# Sequential Variants of an Antibody Fv Against an Actinomycetes Cyclase

Target, cyclase from Actinomycetes bacterium: MSEQAKERIRIDATIEKCFATLIDFASYPEWAGDLKEVHVVESDSEGRATVVEFRAAAMGRSTTYQLAYDYSAAPGRLSWSLVTGDLPRELDGAYVLTPAADGSSATDVEYELAVDLVYPIPGFVKRRAEGRIIKTALSELKARVEGSPRPVDED

Starting antibody Fv, heavy and light chains, each numbered sequentially: VH: QVQLVQSGAEVKKPGSSVKVSCKASGYTRYILDINWVRQAPGQGLEWMGRIFINSSVADYNGKFKGRVTITADKSTSTAYMELSSLRSEDTAVYYCARPGSGLRAFSYWGQGTLVTVSS VL: DIVMTQTPLSLPVTPGEPASISCRSSKSRKSKTRVNFLYWYLQKPGQSPQLLIYQVSKRASGVPDRFSGSGSGTDFTLKISRVEAEDVGVYYCAQYRKHALTFGGGTKVEIK

Structure prediction before any mutation:
């Protein structure tokens, strides 16, 4: 019985811009603070990354894992499954993108994530960590897409 | 090219331990995990566990928890599987295997190591 | 906690004829992700297993196009369009879920 954590945020940008940011994996270290290295392992015939390796720093420890991405419902959904990883046993998730119903060009972004690790962790600690991961990811995505302050010098 | 070379066959008595080695060679750019899979005579394949060479983090099939220990020597790119408290039903060929690039799980297999447990 | 059930357990074939092997995963599926880590392996007599099919339907390098995989959900099939003598051996399906690879019980393909 695994429960997934979910959170939602509104981003003042089109689905296309949000989605383009989400699949620009090489740029993740510029704006996703916990992600230190990103390497595309495999791409489809359209050049979209289908398997990506990440090195993340979390809780004073480095972890390396690979995610497989599913584009079948793009651009309204980008989902992934854990291929392999030294610490994660599960890291499956999705972004779900819906145009704002108010007629603006904004996008409602939902982030779903299921996390399990090789080490046993109390359930309340796991749920709190999932919540923090999701909220951080959403706020960093929003800042990146909306053009928040620029620590990045150039492309 | 990628190769996995295992230690030779062993004959063991019940109650003892066995330690099988698997040396990985060939260049790999990405995370490297070595998996252990066994096959009893006339039986199917059974995953036992894995280890990530660089971090030495191991993960096990719960069926074997407490009896199997998987370790690694990063300097020689060698993984080891030790099975303790051996029983006759542990007689099997023990394989090491690693994933290929992308989604190609267990593209490379060692030659297998026969462990015979007899009294 | 996944169980992979293969049928048939034994499959005698005549060379040149088609063969079909079924694999069913247990009902531990509650995931909404669409990435499916379903594999087929062949173990020829006296050899280590070799990867035939990955991601349900993609052929591994060097695998002849007479091998094809299909399926979705919990039901998967490996087909050999025309069996050759070199295709004898035990075929295993496998699924990666929750950090582990779980193998089916195997299907022995042999020439009758």
């Amino acid at each position: 019985m695994s429960e997934q954590a979910k959170e939602r945020i509104r981003i003042d940008a089109t689905i296309e811009k949000c989605f383009a940011t989400l699949i620009d994996f090489a740029s993740y270290p510029e704006w996703a603070g916990d992600l230190k290295e990103v390497h595309v392992v495999e791409s489809d015939s359209e050049g979209r990354a289908t398997v990506v390796e990440f090195r993340a720093a979390a809780m004073g420890r480095s972890t390396t894992y690979q995610l497989a991405y599913d584009y079948s419902a793009a651009p309204g959904r980008l989902s992934w499954s854990l291929v392999t990883g030294d610490l994660p046993r599960e890291l499956d998730g999705a972004y779900v993108l819906t145009p704002a119903a108010d007629g603006s060009s904004a996008t409602d972004v939902e982030y779903e994530l299921a996390v399990d690790l090789v080490y046993p962790i109390p359930g309340f600690v796991k749920r709190r960590a999932e919540g923090r991961i999701i909220k951080t990811a959403l706020s960093e995505l929003k800042a990146r897409v909306e053009g928040s302050p620029r620590p990045v010098d150039e492309d | 090219q990628v190769q996995l070379v295992q230690s030779g066959a062993e004959v063991k008595k019940p109650g003892s331990s066995v330690k099988v080695s698997c040396k990985a060679s060939g260049y790999t750019r990405y995370i490297l995990d070595i998996n252990w899979v066994r096959q009893a005579p006339g039986q199917g394949l059974e995953w036992m566990g894995r280890i990530f060479i660089n971090s030495s983090v191991a993960d096990y099939n719960g069926k074997f928890k407490g009896r199997v220990t998987i370790t690694a020597d990063k300097s020689t790119s060698t993984a080891y599987m030790e099975l303790s408290s051996l029983r006759s039903e542990d007689t099997a060929v023990y394989y090491c295997a690693r994933p290929g690039s992308g989604l190609r799980a267990f593209s490379y297999w060692g030659q297998g190591t026969l462990v015979t447990v007899s009294s | 906690d996944i169980v992979m059930t293969q049928t048939p357990l034994s499959l005698p074939v005549t060379p040149g004829e088609p063969a079909s092997i079924s694999c069913r995963s247990s009902k531990s599926r509650k995931s909404k992700t669409r990435v499916n880590f379903l594999y087929w392996y062949l173990q020829k007599p006296g050899q280590s297993p070799q990867l035939l099919i990955y991601q349900v339907s993609k052929r591994a390098s060097g695998v002849p196009d007479r091998f094809s995989g299909s399926g979705s959900g919990t039901d998967f099939t490996l087909k050999i369009s025309r069996v050759e003598a070199e295709d004898v051996g035990v075929y295993y399906c496998a699924q990666y879920r929750k950090h582990a690879l779980t193998f089916g019980g195997g299907t022995k393909v042999e020439i009758k």

Every structure and every binding effect described here is computed, not measured, and could be wrong.

1. The first variant is made from the starting design, which serves as the parent sequence until a better one replaces it. It carries three edits: heavy p.Arg50Val in CDR-H2, heavy p.Arg104Phe in CDR-H3 and light p.Tyr96Phe in CDR-L3. In the parent, heavy Arg50 lies loosely against target Thr84 and Gly85, heavy Arg104 forms a salt bridge with target Glu42, and light Tyr96 makes slight contact with target Leu82, Val83 and Thr84. Versus the parent sequence, the variant is predicted to be an equally good binder, so the parent is kept. Val50 finds no steady partner, while both new phenylalanines pack on target Val83. This added hydrophobic contact perhaps offsets the lost salt bridge.

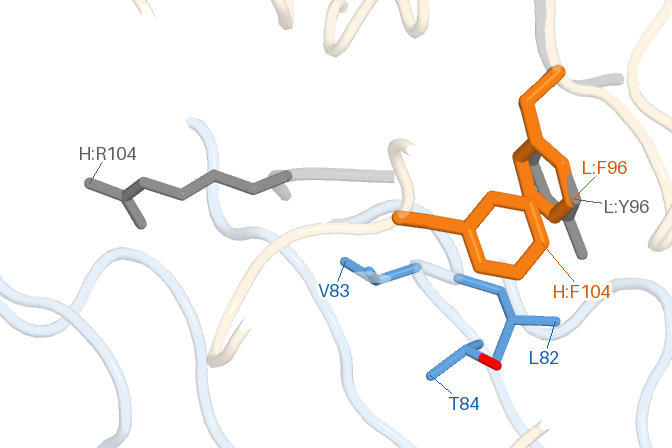
Close-up of heavy p.Arg104Phe and light p.Tyr96Phe near target Leu82, Val83 and Thr84, with old side chains in gray, new ones in orange and target residues in blue. Throughout, dashed lines are the polar contacts of just the one model drawn; a bond that most other predictions lack is treated as absent in the text.

2. Two aromatic residues are edited next: heavy p.Phe52Tyr in CDR-H2 and light p.Phe37Leu in CDR-L1. Heavy Phe52 packs on target Gly85 and Asp86; light Phe37 packs on target Ser81, Leu82 and Val83. Comment attached to this pair: it seems to hurt binding badly, as predicted, and the parent sequence stands. Tyr52 keeps its packing and adds hydrogen bonds to Thr84 and to the backbone of Gly85, but Leu37 has no steady contact. The smaller, non-aromatic side chain probably leaves the strand around Val83 poorly covered, though the two edits are not separated here.

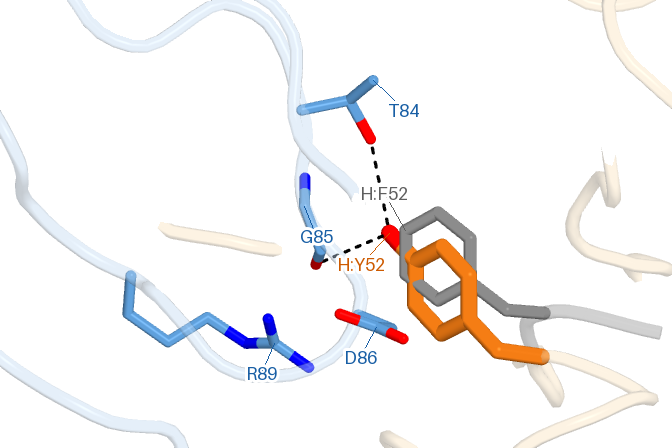
Close-up of heavy p.Phe52Tyr with target Thr84, Gly85, Asp86 and Arg89.

3. The edits here are heavy p.Arg29Thr in CDR-H1 and heavy p.Asp59Glu in CDR-H2. Arg29 only grazes target His39, whereas Asp59 forms a salt bridge with target Arg89. Together they may render the binder much less potent at binding the target than the parent sequence, according to the prediction, and neither is carried forward. Thr29 touches nothing steadily. Glu59 has the same charge as aspartate but a longer side chain, and it now packs on target Val118 instead of pairing with Arg89. Loss of that salt bridge is a plausible cause.

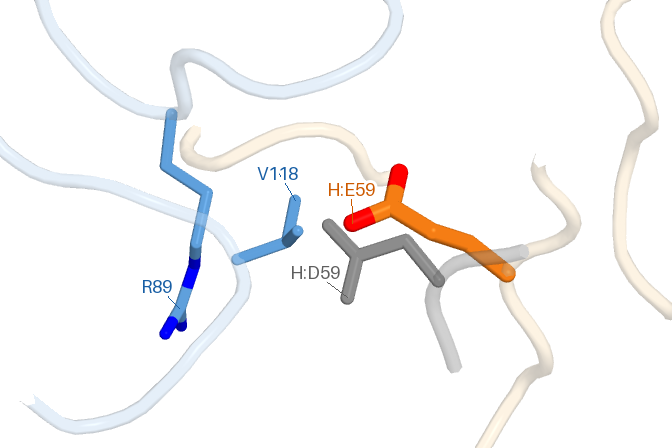
Close-up of heavy p.Asp59Glu with target Arg89 and Val118.

4. This variant combines heavy p.Arg50Thr and heavy p.Ser55Arg, both in CDR-H2, with light p.His99Tyr in CDR-L3. Arg50 rests lightly against target Thr84 and Gly85, Ser55 hydrogen-bonds to target Asp86, and light His99 packs on target Arg89. With all three edits in place, the binder plausibly binds the target far worse, on the computed evidence, and the parent sequence is unchanged. The model settles on no reliable arrangement of the complex, so new contacts cannot be described, nor the loss assigned to any one edit.

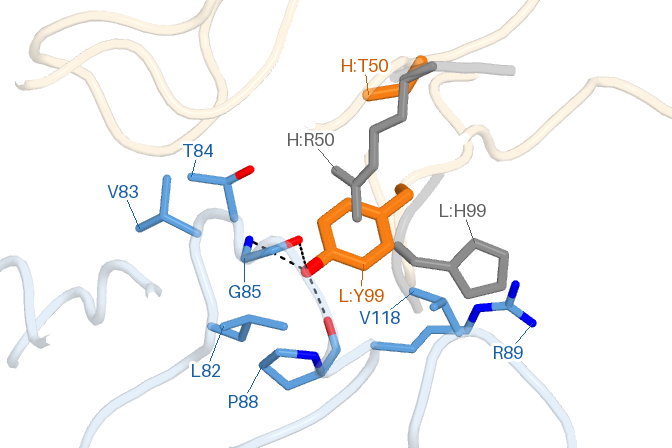
Close-up of light p.His99Tyr and heavy p.Arg50Thr with target Leu82, Val83, Thr84, Gly85, Pro88, Arg89 and Val118.

5. Change: heavy p.Ile31Phe in CDR-H1 with heavy p.Phe52Leu in CDR-H2. Ile31 makes a backbone hydrogen bond to target Glu53 and packs on Glu53, Thr64, Gln66 and Asp86; Phe52 packs on Gly85 and Asp86. Predicted effect on the binder's hold on the target: much looser, leaving the parent sequence in place. Again the placement is too uncertain for contacts to be read. The bulkier Phe31 may fit poorly among so many neighbours, but the Phe52 edit could equally be responsible.

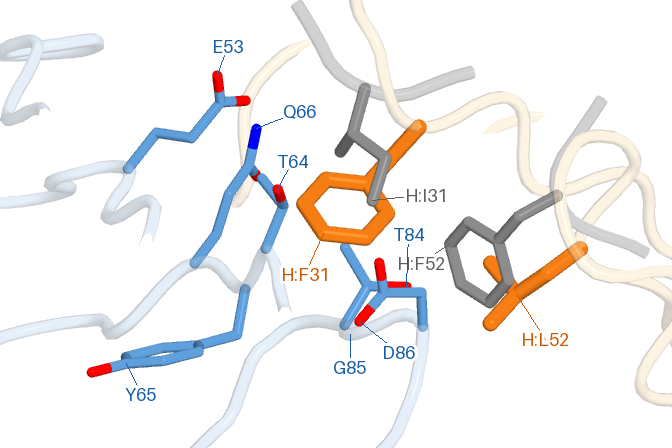
Close-up of heavy p.Ile31Phe and heavy p.Phe52Leu with target Glu53, Thr64, Tyr65, Gln66, Thr84, Gly85 and Asp86.

6. Heavy p.Phe52Leu appears again, now beside heavy p.Arg29Lys in CDR-H1. As before, Arg29 scarcely contacts target His39 and Phe52 packs on target Gly85 and Asp86. Versus the parent sequence, this variant is probably the weaker binder by prediction, and the parent is retained. Lys29 brushes target Glu53, and Leu52 still packs on Gly85 and Asp86. Heavy Arg50 and light His99 even gain hydrogen bonds, to Thr84 and to the backbone of Pro88. The contacts therefore do not explain the loss.

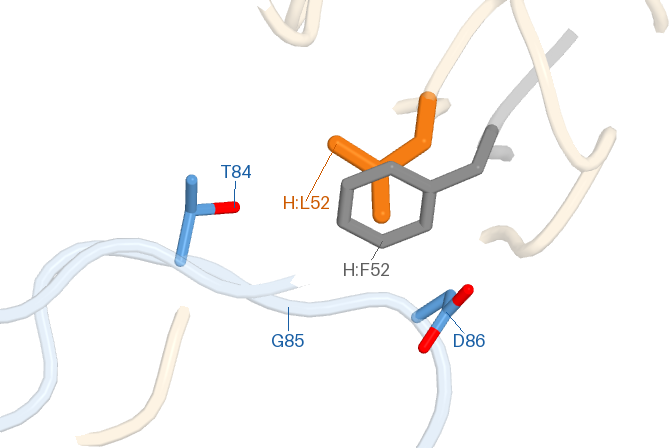
Close-up of heavy p.Phe52Leu with target Thr84, Gly85 and Asp86.

7. Three edits follow: heavy p.Phe52His in CDR-H2, heavy p.Gly102Tyr in CDR-H3 and light p.Arg34Trp in CDR-L1. Phe52 packs on target Gly85 and Asp86. Gly102 sits close to target Val41, Glu42, Val51, Gln66 and Val83 without firm contact. Light Arg34 packs on Asp70 and hydrogen-bonds to Ser72. Comment attached to this trio: it seems to hurt binding severely, in the model's estimate, and the parent sequence remains. No dependable pose emerges. A large side chain at position 102, where glycine has none, may crowd the interface, but the trio does not isolate this.

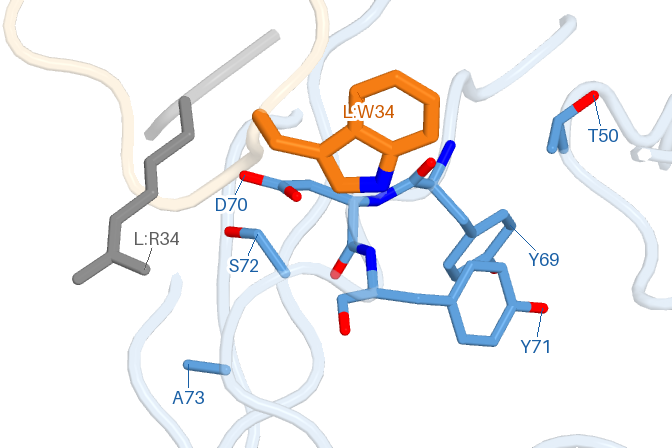
Close-up of light p.Arg34Trp with target Thr50, Tyr69, Asp70, Tyr71, Ser72 and Ala73.

8. The next edits are heavy p.Ser101Arg in CDR-H3 and light p.Lys32Ser in CDR-L1. Ser101 touches target Val41 only slightly, and light Lys32 packs on target Gln4. The pair may render the binder more potent at binding the target than the parent sequence, as predicted; both edits are carried forward, and this variant becomes the new parent. Arg101 packs on Val41 and hydrogen-bonds to its backbone. Ser32 makes backbone hydrogen bonds to Arg77 and Ser79, and its side chain bonds to the backbone of Gly93. Light Arg29 also gains a salt bridge with Asp92. The longer, polar Arg101 likely reaches what serine could not, although the share of each edit is unknown.

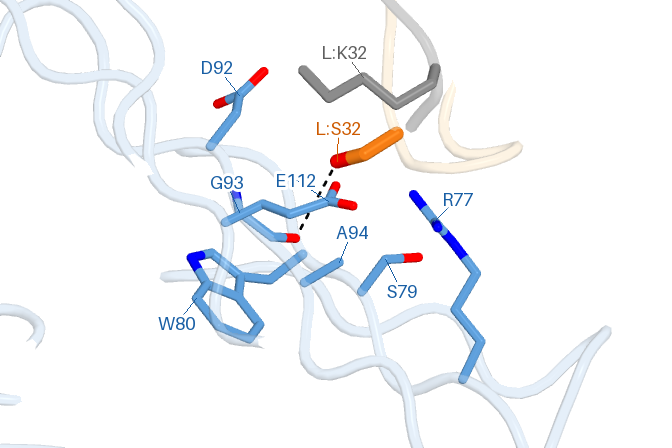
Close-up of light p.Lys32Ser with target Arg77, Ser79, Trp80, Asp92, Gly93, Ala94 and Glu112.

9. On this new parent, heavy p.Ile31Val in CDR-H1 is joined by heavy p.Arg104Lys in CDR-H3. Ile31 has its backbone hydrogen bond to target Glu53 and packs on Glu53, Thr64, Gln66, Gly85 and Asp86; Arg104 holds its salt bridge with Glu42. With these edits in place, the binder plausibly binds the target far worse, by computation, and the parent sequence is kept. Val31 retains the hydrogen bond but no longer reaches Gly85 or Asp86. Lys104, though still positively charged, has no steady contact, unlike the Phe104 tried earlier, which packed on Val83. Losing the salt bridge without a replacement may be costly.

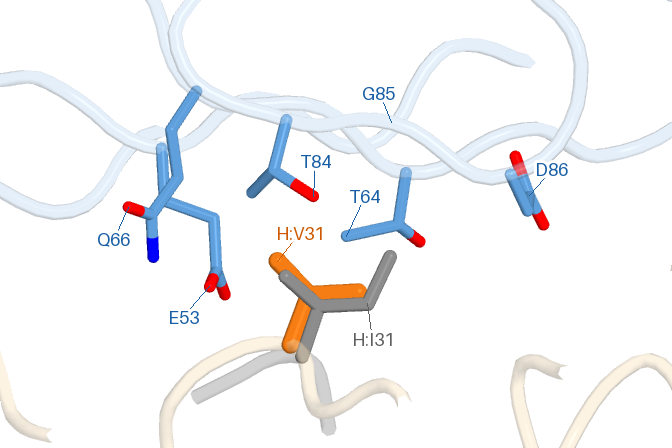
Close-up of heavy p.Ile31Val with target Glu53, Thr64, Gln66, Thr84, Gly85 and Asp86.

10. Change: heavy p.Gly102Arg with heavy p.Arg104Lys, both in CDR-H3. Gly102 lies near target Val41, Glu42, Val51, Gln66 and Val83, and Arg104 pairs with Glu42. Predicted effect on the binder's hold on the target: far looser, so the parent sequence does not change. The modelled complex is too uncertain to show what either new residue does. As with Tyr102, a bulky side chain in place of glycine may be hard to accommodate, but Lys104 is an equally possible culprit.

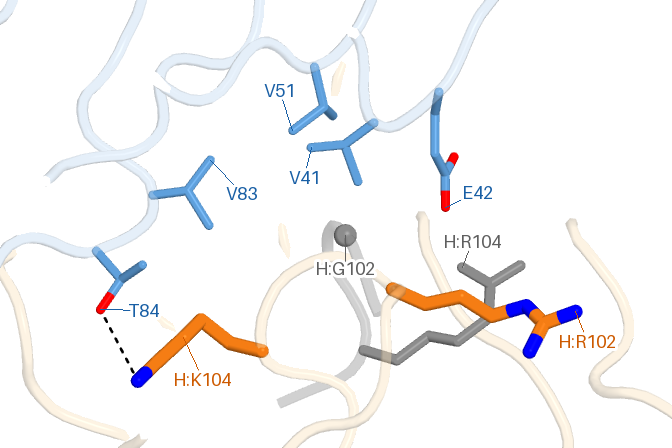
Close-up of heavy p.Gly102Arg and heavy p.Arg104Lys with target Val41, Glu42, Val51, Val83 and Thr84.

11. Heavy p.Phe52Ile in CDR-H2 is paired with light p.Phe37Val in CDR-L1. Heavy Phe52 packs on target Gly85 and Asp86, light Phe37 on Ser81, Leu82 and Val83. Versus the parent sequence, the variant is probably a far weaker binder, in the prediction, and is set aside. Ile52 keeps both contacts, but Val37 has none that is steady, just as Leu37 had none. The whole pose also shifts, and the hydrogen bonds from heavy Ser55 to Asp86 and from heavy Arg101 to the backbone of Val41 disappear. The smaller residue at light 37 is a likely contributor.

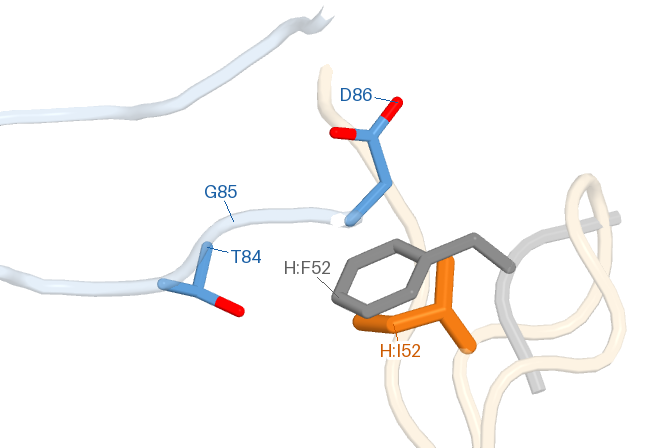
Close-up of heavy p.Phe52Ile with target Thr84, Gly85 and Asp86.

12. The edits are heavy p.Asp33Ser in CDR-H1 and light p.Tyr96Trp in CDR-L3. Asp33 makes only marginal contact with target Thr84, and Tyr96 does the same with Val83 and Thr84. Comment attached to this pair: it seems to hurt binding greatly, as modelled, and the parent sequence holds. The binding arrangement cannot be placed with confidence. Tryptophan is larger than tyrosine and might not fit, whereas the similarly sized Phe96 was tolerated in the first variant; the Asp33 edit clouds that comparison.

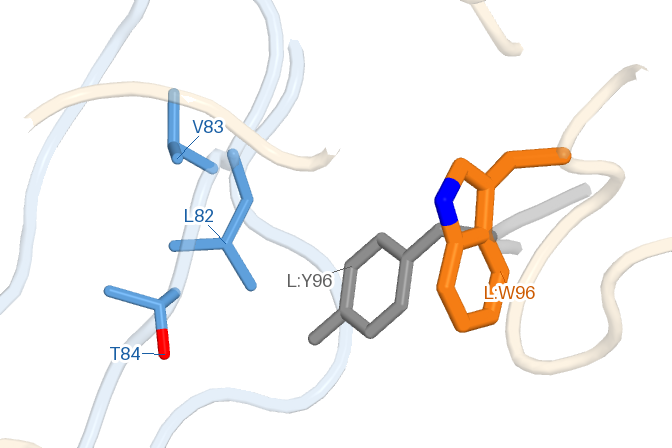
Close-up of light p.Tyr96Trp with target Leu82, Val83 and Thr84.

13. Here heavy p.Asp33Asn in CDR-H1, heavy p.Arg50Ala in CDR-H2 and light p.Arg34Lys in CDR-L1 are combined. Asp33 lightly meets target Thr84; Arg50 lies loosely by Thr84, Gly85 and Pro88; light Arg34 makes a backbone hydrogen bond to Asp70 and packs on Asp70 and Ser72. The trio may render the binder less potent at binding the target than the parent sequence, by prediction, and is not adopted. Asn33 behaves much like Asp33, and Ala50 contacts nothing steadily. Lys34 forms a salt bridge with Asp92 but gives up its contacts with Asp70 and Ser72. That exchange may be unfavourable, as may the loss of heavy Ser55's hydrogen bond to Asp86.

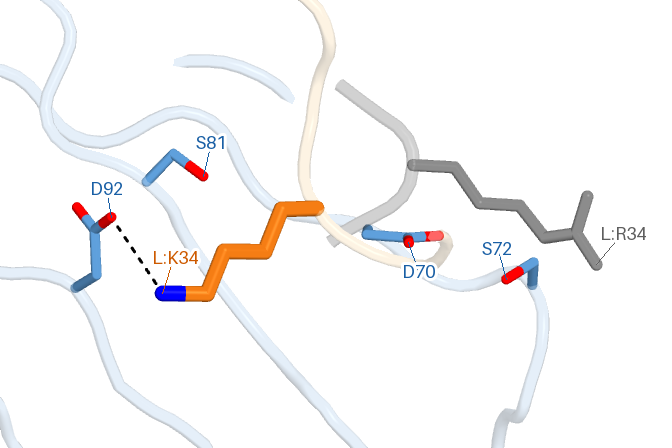
Close-up of light p.Arg34Lys with target Asp70, Ser72, Ser81 and Asp92.

14. This variant has heavy p.Arg50Leu in CDR-H2 and light p.Thr33Leu in CDR-L1. Arg50 makes weak contact with target Thr84, Gly85 and Pro88. Thr33 packs on Asp70, Ser79, Trp80 and Ser81 and hydrogen-bonds to Ser81. With both edits in place, the binder plausibly binds the target about the same, as computed, and the parent sequence is kept. Leu50 has no steady contact, and Leu33 packs on Arg77. Light Ser32 loses its hydrogen bonds, while light Arg34 gains a salt bridge with Asp92, so gains and losses may roughly cancel.

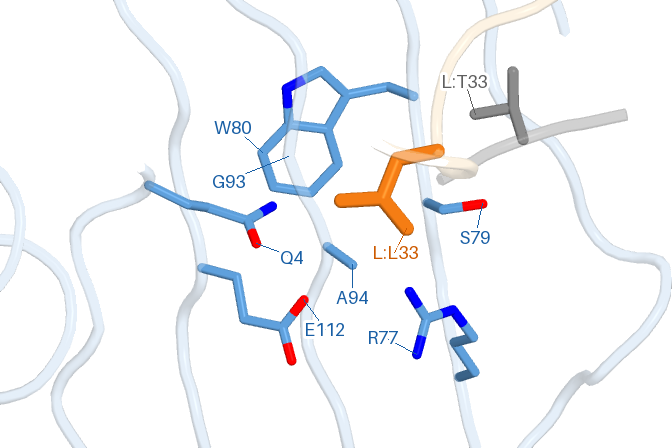
Close-up of light p.Thr33Leu with target Gln4, Arg77, Ser79, Trp80, Gly93, Ala94 and Glu112.

15. Change: heavy p.Ile31Val in CDR-H1 with heavy p.Phe52Ile in CDR-H2. Ile31 makes its backbone hydrogen bond to target Glu53 and packs on Glu53, Thr64, Gln66, Gly85 and Asp86; Phe52 packs on Gly85 and Asp86. Predicted effect on the binder's hold on the target: looser, so the parent sequence stays. Val31 keeps the hydrogen bond but packs only on Thr64 and Thr84, and Ile52 retains both of its contacts. The smaller valine probably covers less surface; heavy Ser55 also loses its hydrogen bond to Asp86.

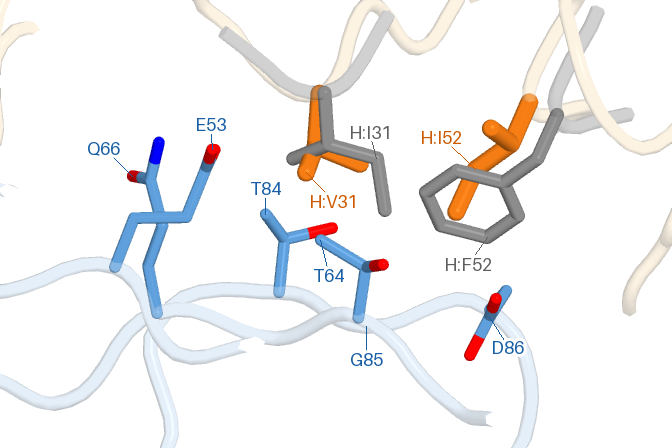
Close-up of heavy p.Ile31Val and heavy p.Phe52Ile with target Glu53, Thr64, Gln66, Thr84, Gly85 and Asp86.

16. The edits are heavy p.Tyr30Ser in CDR-H1, light p.Ser32Phe in CDR-L1 and light p.His99Gln in CDR-L3. Tyr30 packs on target Val41 and Glu53. Light Ser32 makes backbone hydrogen bonds to Arg77 and Ser79 and a side-chain one to the backbone of Gly93. Light His99 packs on Arg89. Versus the parent sequence, this variant is probably the stronger binder, by prediction, and all three edits are carried forward. Ser30 hydrogen-bonds to Glu53. Phe32 keeps the backbone hydrogen bonds and packs on Asp92, Gly93, Glu112 and Ala114. Gln99 packs on Leu82, Thr84 and Gly85 and hydrogen-bonds to Thr84 and to the backbones of Gly85 and Pro88. The polar Gln99 seems well suited to this edge, but the edits' shares cannot be separated.

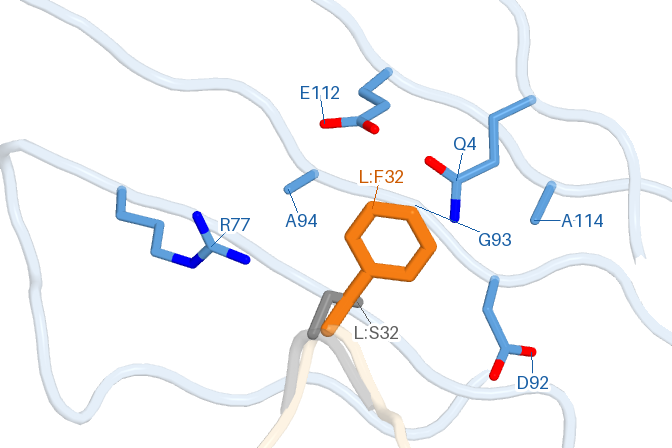
Close-up of light p.Ser32Phe with target Gln4, Arg77, Asp92, Gly93, Ala94, Glu112 and Ala114.

The sixteenth variant is the best overall and is predicted to bind far more strongly than the starting design. It differs from that design by heavy p.Tyr30Ser and p.Ser101Arg and light p.Lys32Phe and p.His99Gln.

Final antibody Fv, heavy and light chains: VH: QVQLVQSGAEVKKPGSSVKVSCKASGYTRSILDINWVRQAPGQGLEWMGRIFINSSVADYNGKFKGRVTITADKSTSTAYMELSSLRSEDTAVYYCARPGRGLRAFSYWGQGTLVTVSS VL: DIVMTQTPLSLPVTPGEPASISCRSSKSRKSFTRVNFLYWYLQKPGQSPQLLIYQVSKRASGVPDRFSGSGSGTDFTLKISRVEAEDVGVYYCAQYRKQALTFGGGTKVEIK

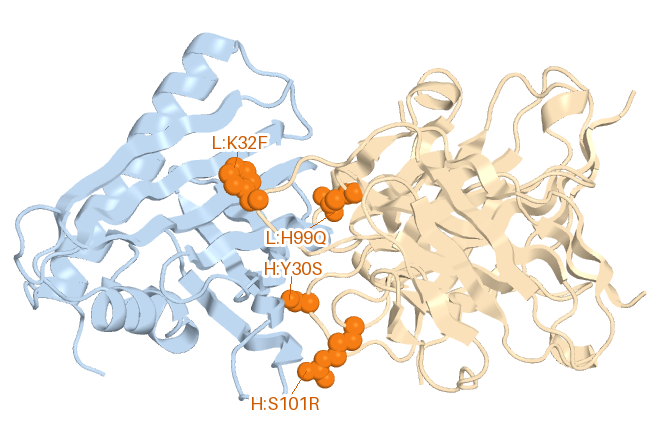
The whole final complex, with the target in pale blue, the binder in pale orange and the side chains that differ from the start as orange spheres.

What the predictions favor for this target is a binder that joins hydrophobic packing to well-placed polar contacts. At the centre, light Phe37 and heavy Leu103 pack around target Val83. Both smaller replacements at light 37 lose their contacts and accompany large predicted losses, so a large aromatic residue appears preferable there. Heavy Phe52 is also best left alone: Tyr, Leu, His and Ile all occur in weaker variants, though never by themselves. Heavy Ile31 likewise seems preferable to Val or Phe, with the same reservation.

Around this core, charge and polarity matter. Heavy Asp59 pairs with target Arg89, and the longer glutamate does not preserve that pairing. Heavy Arg104 pairs with Glu42; lysine is a poor substitute in both variants that carry it, while phenylalanine is tolerated in one combination. Heavy Arg101 and light Gln99 suit positions where side chains can hydrogen-bond to the target backbone, and light 32 accepts a serine or, in the final design, a phenylalanine. Heavy Arg50 looks more permissive, since Val and Leu appear in variants of unchanged predicted strength, although Thr and Ala appear in weaker ones. The predictions advise against bulk at heavy Gly102, tryptophan at light 96 or 34, and edits that give up an established salt bridge without a new contact in return. Most of these edits were tested in combination, so each lesson remains provisional.